How does a small antibody domain hold on to a surface that is greasy in one place and acidic in the next? That is the problem posed by Ribonuclease VapC, a bacterial protein whose binding site here is built mostly from helices. Bulky nonpolar side chains make up much of the site, but two acids sit among them, small polar residues line another stretch, and a loop ends in a proline and a tryptophan. A binder needs nonpolar bulk for the greasy patches and a polar partner for the acids, each in the right place.

The binder is a nanobody. Its three variable loops, CDR1, CDR2 and CDR3, supply most of the contacts. The structures are computed models, and each effect on binding is also a computational call, based on how a structure prediction model scored the interface; nothing here was measured. Residues are numbered sequentially along each chain.

Target sequence: MRALLDVNVLIALHDCEHVHHDRAVEWFDANIEQGWASSPLTQNGCLRVMSQAAYSHPQPLAMLVHMLQSSTAAPWHQLWPDDISILDAAHFRHAHIHSPRQLTDLYLLGLAVQHQGCLVSFDQRMPLSAVHGAEPAHMVIL
Starting binder, the first template: QVQLQESGGGLVQAGGSLRLSCAASGSISSFDPMGWYRQAPGKQREFVAISMPFFTVRAGSVKGRFTISRDNAKNTVYLQMNSLEPEDTAVYYCNVNVWGPNYWGQGTQVTVSA

Folding the sequences together gives this model.
């Protein structure tokens, strides 16, 4: 399955001082031939977080843009457009969403299910039942 | 504009080692991925290894045998090839991925005899 990296995994991969950098790199190297994906949402999130003054290792935005351009131009990458909506009951069961903090990851899981891929995340387990068609194989927790 | 100068190919016996080099000149950044592809006669070009910003990736067929490294001060990427097998016989191409255009070297022949 092609792997959509969530924002935090994408950040960890691109920051060599990140506490989870080695875990992200090790997983990526082991699974790159299956392909990876990004979406406009994950690209924007990565740039926003890493350029903020409050980030532990902030970098100039122009440098981060170039870095992501280079990573997404490399082999095995696919852009997945943000072409579903968290508002759409055909993709999501809103009653099964238990916290505002889950919204972005549940959206990304829905996008991954639509592309017959998986979502890769460091974060806590989320209710697969909130996303129509989601199965344990669609979620990779590092 | 990026120009690539490859070196280090040749003939080697199975079990032997070679080190390929590719020096890039022109408009290139340390964040631009540099790497190696190979093409055996009658086959499609295949990925070997790439140096990404902050990490490297290798094809499964070369893990444990090939190591890619990069000297950003020289804009040069290296492929250390150990435990060579006849199936590694191919033309090896250097590649630089820049947003928009990709640049390729002319290739260097690696031949592994039984």
């Amino acid at each position: 399955m092609r792997a959509l990296l969530d924002v935090n995994v994408l950040i960890a991969l691109h920051d060599c001082e990140h506490v989870h950098h080695d875990r992200a790199v090790e997983w990526f190297d082991a699974n790159i031939e299956q392909g990876w994906a990004s979406s406009p949402l994950t690209q924007n999130g990565c740039l926003r977080v890493m350029s903020q003054a409050a980030y532990s290792h902030p970098q100039p935005l122009a440098m981060l843009v170039h870095m992501l351009q280079s990573s997404t131009a490399a082999p095995w990458h696919q852009l997945w457009p943000d072409d579903i909506s968290i508002l759409d009951a055909a993709h999501f069961r809103h009653a099964h969403i238990h916290s505002p903090r889950q919204l972005t990851d549940l959206y990304l899981l829905g996008l991954a299910v639509q592309h017959q891929g998986c979502l890769v995340s460091f974060d806590q387990r989320m209710p697969l039942s909130a996303v129509h068609g989601a199965e344990p194989a669609h979620m990779v927790i590092l | 504009q990026v120009q690539l100068q490859e070196s280090g190919g040749g003939l080697v016996q199975a079990g032997g080692s070679l080190r390929l080099s590719c020096a890039a000149s022109g408009s290139i950044s340390s964040f631009d991925p540099m790497g190696w592809y190979r093409q055996a006669p009658g086959k499609q070009r295949e990925f070997v290894a790439i140096s990404m910003p902050f990490f490297t990736v290798r094809a499964g067929s070369v893990k444990g045998r090939f190591t890619i490294s990069r000297d950003n001060a020289k804009n040069t990427v290296y492929l250390q090839m150990n435990s060579l097998e006849p199936e590694d016989t191919a033309v090896y191409y250097c590649n630089v991925n820049v947003w928009g255009p990709n640049y390729w070297g002319q290739g260097t022949q690696v031949t592994v005899s039984a």

In the starting model, the binder's CDR2 lies over the target's Leu13, Val25, Phe28 and Ile32, near the acids Asp29 and Glu33. CDR1 faces Met63, His66 and Ser70, and CDR3 sits by Gln69, Ala73 and Ala74. Each mutant below is compared with the template of the moment, and it becomes the next template only if it is predicted to bind better.

**F55I**

Does the greasy pocket under CDR2 need an aromatic ring? The binder's Phe55 packs against the target's Leu13, Val25 and Phe28, and this replacement puts a branched aliphatic chain there. The mutant is predicted to bind about as well as the template, which stays as it was. Ile55 still packs on Val25 and Phe28 but no longer reaches Leu13. Probably the pocket mainly asks for nonpolar bulk, which both side chains offer.

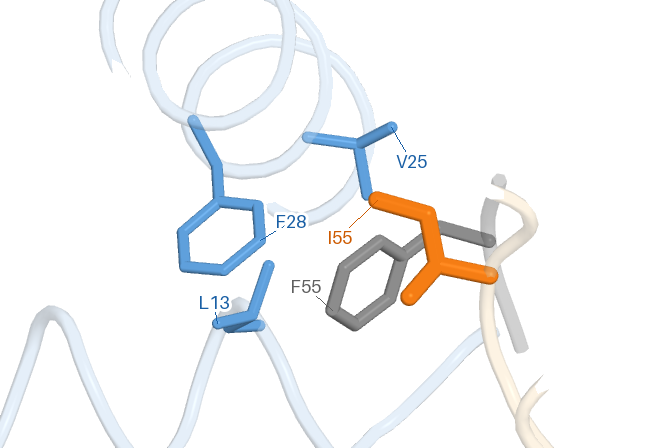
F55I, with the old side chain in gray, the new one in orange and the target's Leu13, Val25 and Phe28 in blue. In every panel, a dashed line is a polar contact in that particular model; the text goes by what most predictions agree on, which may be fewer bonds.

**V57H**

What if a polar ring replaces a small nonpolar side chain near the acids? Val57, also in CDR2, packs on the target's Phe28 and Ile32. With histidine there, the mutant is predicted to bind far better, and it becomes the template. His57 hydrogen-bonds to Asp29, including its backbone, and to Glu33, while packing on Ile32 and Trp76. The likely reason is that histidine is polar, and can carry positive charge, beside two acids.

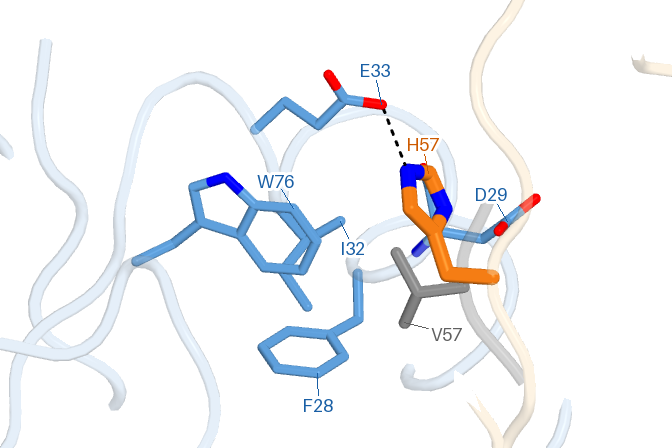
V57H beside the target's Phe28, Asp29, Ile32, Glu33 and Trp76.

**P53F/N97F**

Can two more aromatic rings find a place at once? In CDR2, Pro53 makes only slight contact with the target's Ser70; in CDR3, Asn97 packs on Ala73 and Ala74. Both become phenylalanine. The mutant is predicted to bind better and is the new template. Phe53 now packs on His14 and Met67, and Phe97 adds Pro75 to its two alanines. The extra nonpolar surface plausibly helps, but the pair was made together, so neither replacement can claim the gain.

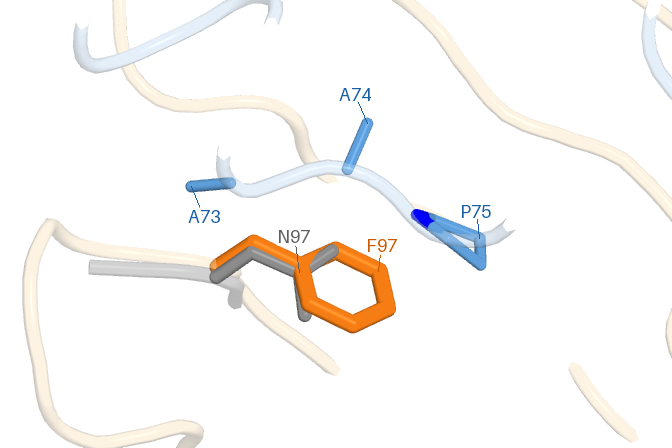
N97F beside the target's Ala73, Ala74 and Pro75.

**F97W**

Would a larger aromatic ring do more at the tip of CDR3? Phe97 packs on the target's Ala73, Ala74 and Pro75, and the replacement is tryptophan. The mutant is predicted to bind about equally well, so the template is kept. Trp97 packs on the same three residues, which suggests that the extra size finds nothing new to touch.

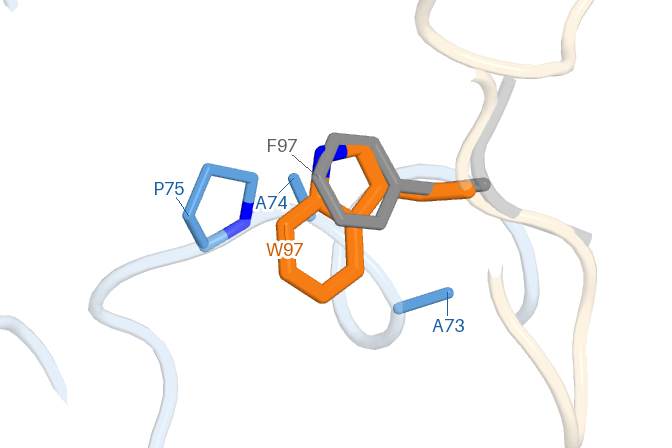
F97W beside the target's Ala73, Ala74 and Pro75.

**F53Y/H57N**

How much can two CDR2 side chains change while staying similar in kind? Tyrosine adds a hydroxyl to Phe53, which packs on the target's His14 and Met67. Asparagine is a shorter polar stand-in for His57, which hydrogen-bonds to Asp29 and Glu33. This mutant is predicted to bind far worse, and the template stands. Tyr53 keeps Met67 but loses His14, while Asn57 has no steady contact with the target. Asparagine may simply be too short to reach the acids, though the pairing leaves the blame unassigned.

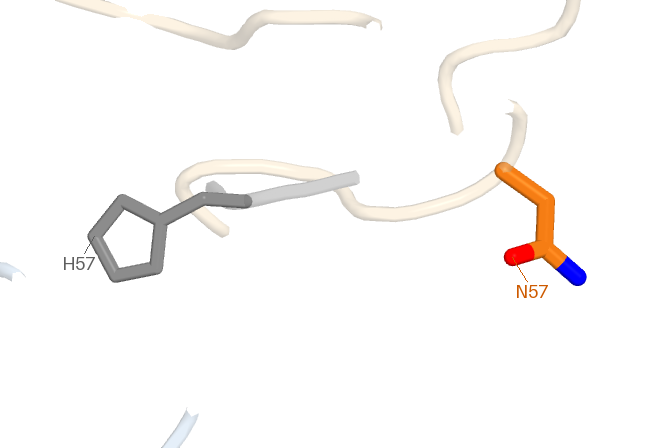
H57N, with the old binder laid onto the new pose; no target residue is close enough to be drawn.

**D32R**

What does reversing a charge do in CDR1? Asp32 lies at the edge of the contact, lightly touching the target's His66 and Ser70. With arginine in its place, the mutant is predicted to bind worse, and the template is unchanged. Arg32 makes only slight contact with Gln69 and Ser70. Elsewhere, the binder's Trp99 gains hydrogen bonds while Phe31 and Phe53 each lose a packing partner. These mixed changes don't clearly explain the result.

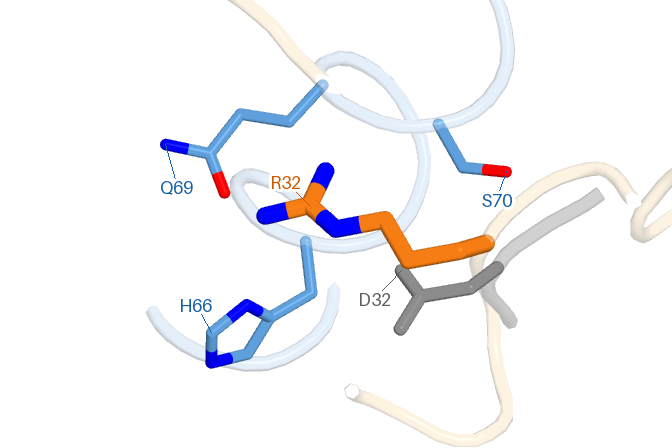
D32R beside the target's His66, Gln69 and Ser70.

**I50V/F53R**

Can CDR2 take a slightly smaller side chain and a charged one together? Ile50 packs on the target's Pro75, and Phe53 on His14 and Met67. The mutant is predicted to bind far worse, and the template remains. Neither Val50 nor Arg53 keeps a steady contact. Losing nonpolar contact at two places is a likely cause, but this mutant can't divide the loss between them.

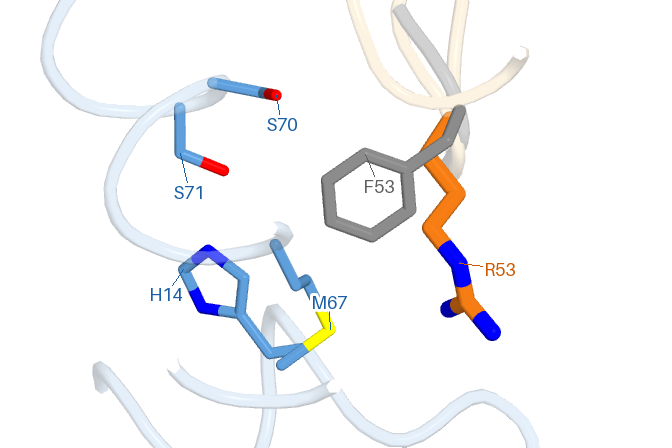
F53R beside the target's His14, Met67, Ser70 and Ser71.

**H57V**

Is His57 still needed now that the rings at 53 and 97 are in place? It hydrogen-bonds to the target's Asp29 and Glu33 and packs on Ile32; valine, the original residue, can only pack. The mutant is predicted to bind far worse, and the template keeps its histidine. Val57 settles on Phe28 and Ile32, with no hydrogen bond to either acid. That lost polar pairing is the probable reason, and here the replacement stands alone.

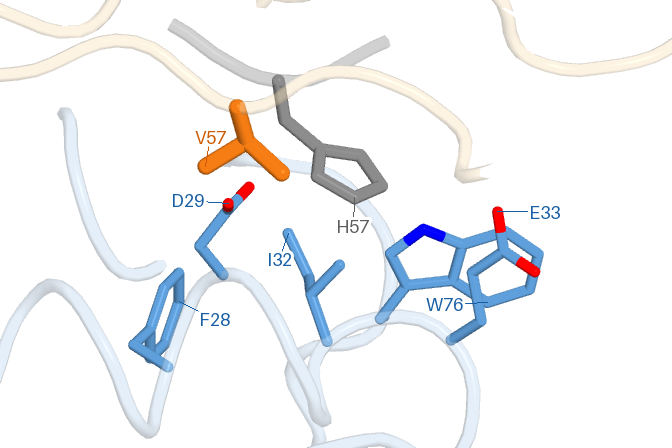
H57V beside the target's Phe28, Asp29, Ile32, Glu33 and Trp76.

**D32R/F97I**

What if the CDR1 charge reversal comes with an aliphatic side chain in CDR3? Asp32 lightly touches the target's His66 and Ser70, while Phe97 packs on Ala73, Ala74 and Pro75. The mutant is predicted to bind far worse, so the template carries on. Arg32 again makes only slight contacts, and Ile97 loses Ala74. D32R alone was predicted to be worse, by a smaller margin, so the loss of the aromatic ring may add to the harm.

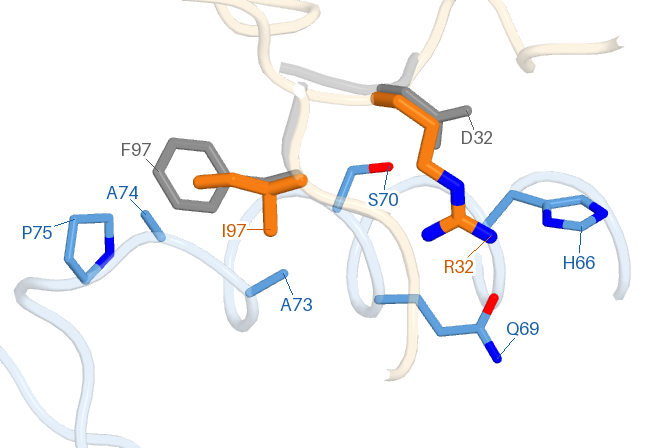
F97I and D32R beside the target's His66, Gln69, Ser70, Ala73, Ala74 and Pro75.

**F53R**

How does arginine at 53 fare with Ile50 left alone? Phe53 packs on the target's His14 and Met67. The mutant is predicted to bind worse, and the template is retained. Arg53 has no steady contact with the target. A long, charged side chain is probably a poor substitute for a nonpolar ring against Met67.

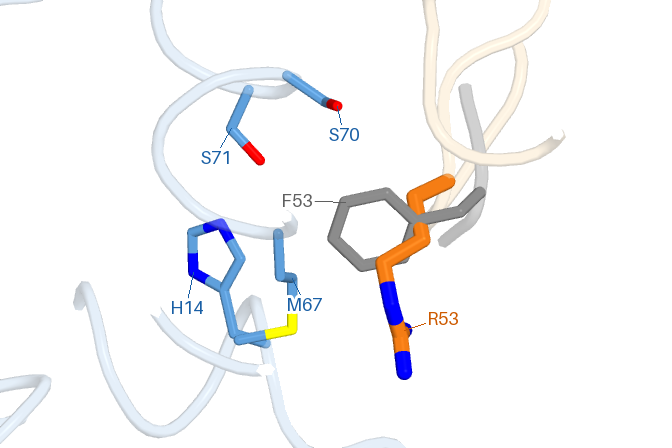
F53R beside the target's His14, Met67, Ser70 and Ser71.

**F55Y/W99F**

Can one aromatic ring stand in for another at two places? Phe55 packs on the target's Val25, Phe28, Asp29 and Ile32, and Trp99, in CDR3, packs on Gln69. The mutant is predicted to bind worse, leaving the template in place. Tyr55 keeps only Phe28 and Ile32, whereas Phe99 still packs on Gln69. The contacts point toward position 55, but the pair doesn't prove it.

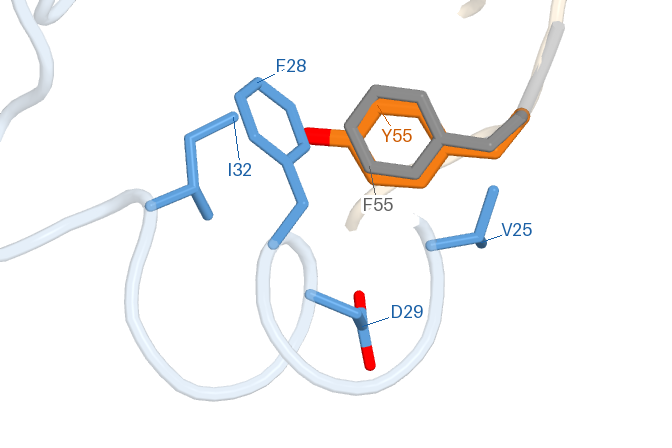
F55Y beside the target's Val25, Phe28, Asp29 and Ile32.

**P33T/V98T**

What do two small threonines do, one in CDR1 and one in CDR3? Pro33 packs on the target's Ser70 and Ala74, while Val98 makes only slight contact with Ala73. The mutant is predicted to bind better and becomes the template. Yet Thr33 packs only on Ala74, Thr98 touches Ala73 as lightly as before, and Phe97 no longer packs on Ala73. The contacts don't explain the gain, nor can it be assigned to either threonine.

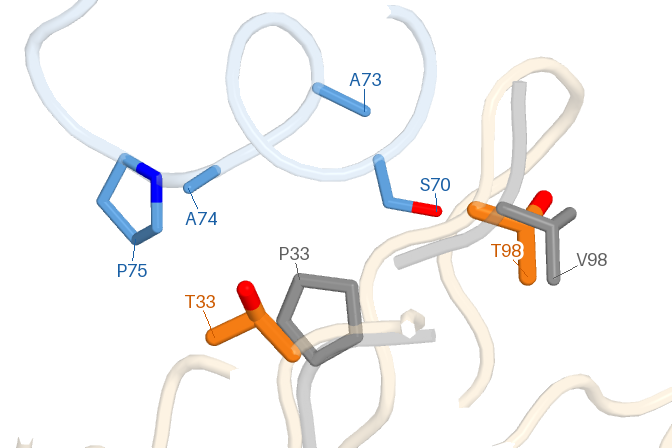
P33T and V98T beside the target's Ser70, Ala73, Ala74 and Pro75.

**H57V, with the threonines in place**

Does the new template depend on His57 as the earlier one did? The histidine hydrogen-bonds to the target's Asp29 and Glu33 and packs on Ile32, Glu33 and Trp76. With valine, the mutant is again predicted to bind far worse, and the template holds. Val57 packs on Phe28, Asp29 and Ile32 but makes no hydrogen bond. The same inference fits: nonpolar packing doesn't make up for lost polar contact with the acids.

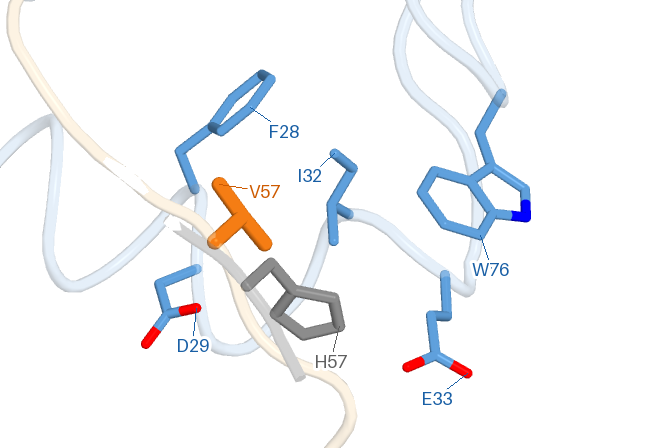
H57V beside the target's Phe28, Asp29, Ile32, Glu33 and Trp76.

**F55Y**

What does a single added hydroxyl do at position 55? Phe55 packs on the target's Val25, Phe28, Asp29 and Ile32. The mutant is predicted to bind worse, so the template is not replaced. Tyr55 gains a hydrogen bond to Asp29 but loses Val25, and His57 loses its bond to Asp29's backbone. A polar group probably suits this largely nonpolar pocket poorly.

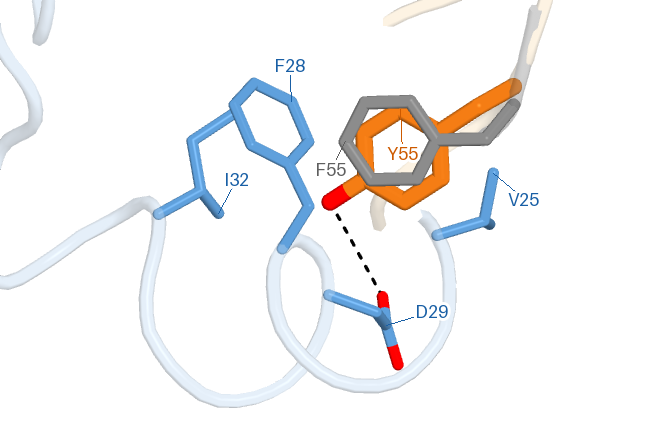
F55Y beside the target's Val25, Phe28, Asp29 and Ile32.

**H57Q/F97N**

Could a longer amide do histidine's work, with asparagine back at 97? His57 hydrogen-bonds to the target's Asp29 and Glu33, and Phe97 packs on Pro75. The mutant is predicted to bind far worse, and the template is untouched. Gln57 packs on Ile32 without bonding to either acid, and Asn97 makes only slight contacts. Being polar is apparently not enough at 57, though the change at 97 may share the blame.

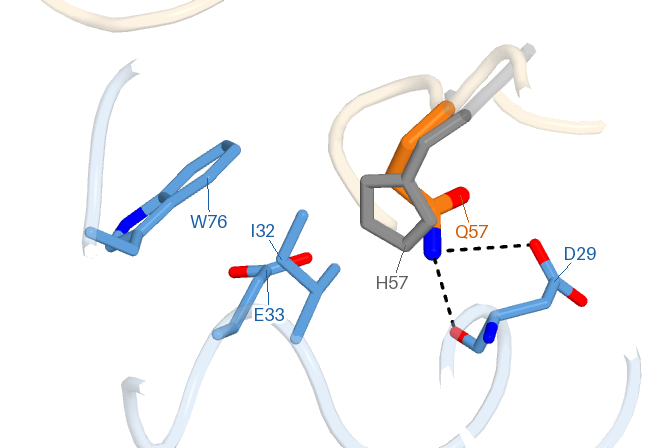
H57Q beside the target's Asp29, Ile32, Glu33 and Trp76.

**M52H/H57G**

What if the histidine sits at 52 instead, with no side chain at 57? Met52 packs on the target's Ser71 and Ala74, and His57 bonds to Asp29 and Glu33. The mutant is predicted to bind far worse, and the template stays. His52 finds a hydrogen bond to Met67's backbone and packs on Ser70 and Ser71, but Gly57 offers only slight contact and the whole binder shifts. Glycine has no side chain to reach the acids, a likely part of the loss.

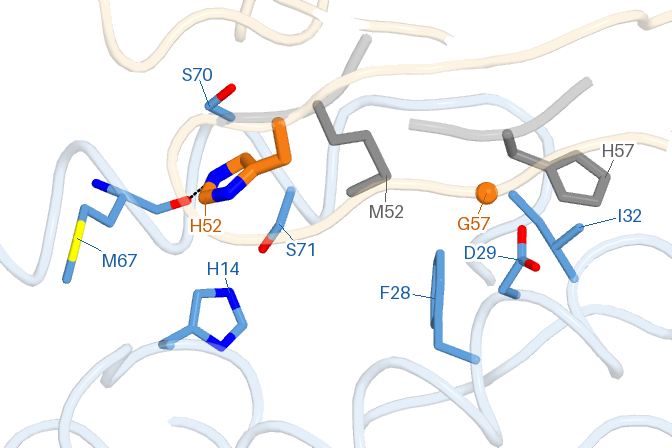
M52H and H57G beside the target's His14, Phe28, Asp29, Ile32, Met67, Ser70 and Ser71.

**The design that results**

The best design overall is the P33T/V98T mutant, which also carries V57H, P53F and N97F. It is predicted to bind far better than the starting binder.

Final binder: QVQLQESGGGLVQAGGSLRLSCAASGSISSFDTMGWYRQAPGKQREFVAISMFFFTHRAGSVKGRFTISRDNAKNTVYLQMNSLEPEDTAVYYCNVFTWGPNYWGQGTQVTVSA

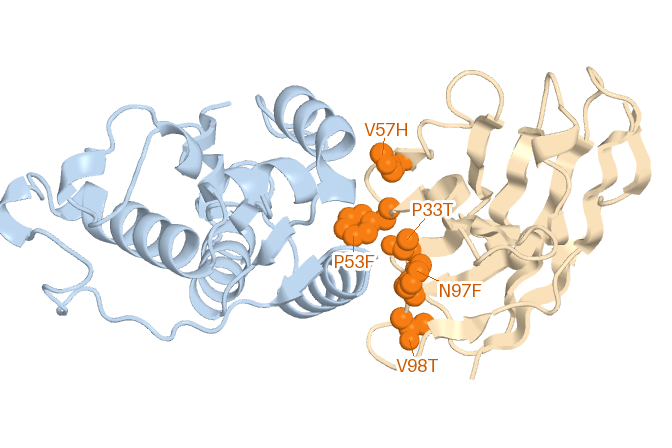
The whole final complex, with the target in pale blue, the binder in pale orange and the side chains that differ from the start as orange spheres.

**What this target wants from a binder**

The predictions favor, above all, histidine at position 57, facing Asp29 and Glu33. Valine there is predicted to be far worse on two templates; asparagine, glutamine and glycine also fail, though each came with a second replacement.

Around it, they favor nonpolar bulk. Position 55 should stay free of polar groups: phenylalanine and isoleucine come out about even on the starting template, while tyrosine is predicted to be worse. Position 53 favors phenylalanine over arginine, against His14 and Met67. At 97, beside Pro75, phenylalanine and tryptophan look equivalent; isoleucine and asparagine appear only in poor pairs, so the case for an aromatic ring is suggestive.

Arginine at 32 is best avoided, although the contacts don't say why. The threonines at 33 and 98 are worth keeping as a pair, since their effects were never separated. Ile50, Met52 and Trp99 were changed only alongside other residues, so their own worth is unsettled. Phe31 and Phe54 were never changed; their modelled packing, on Met63, His66 and Met67 for the first and on Leu13 and Phe28 for the second, is a reason to leave them alone.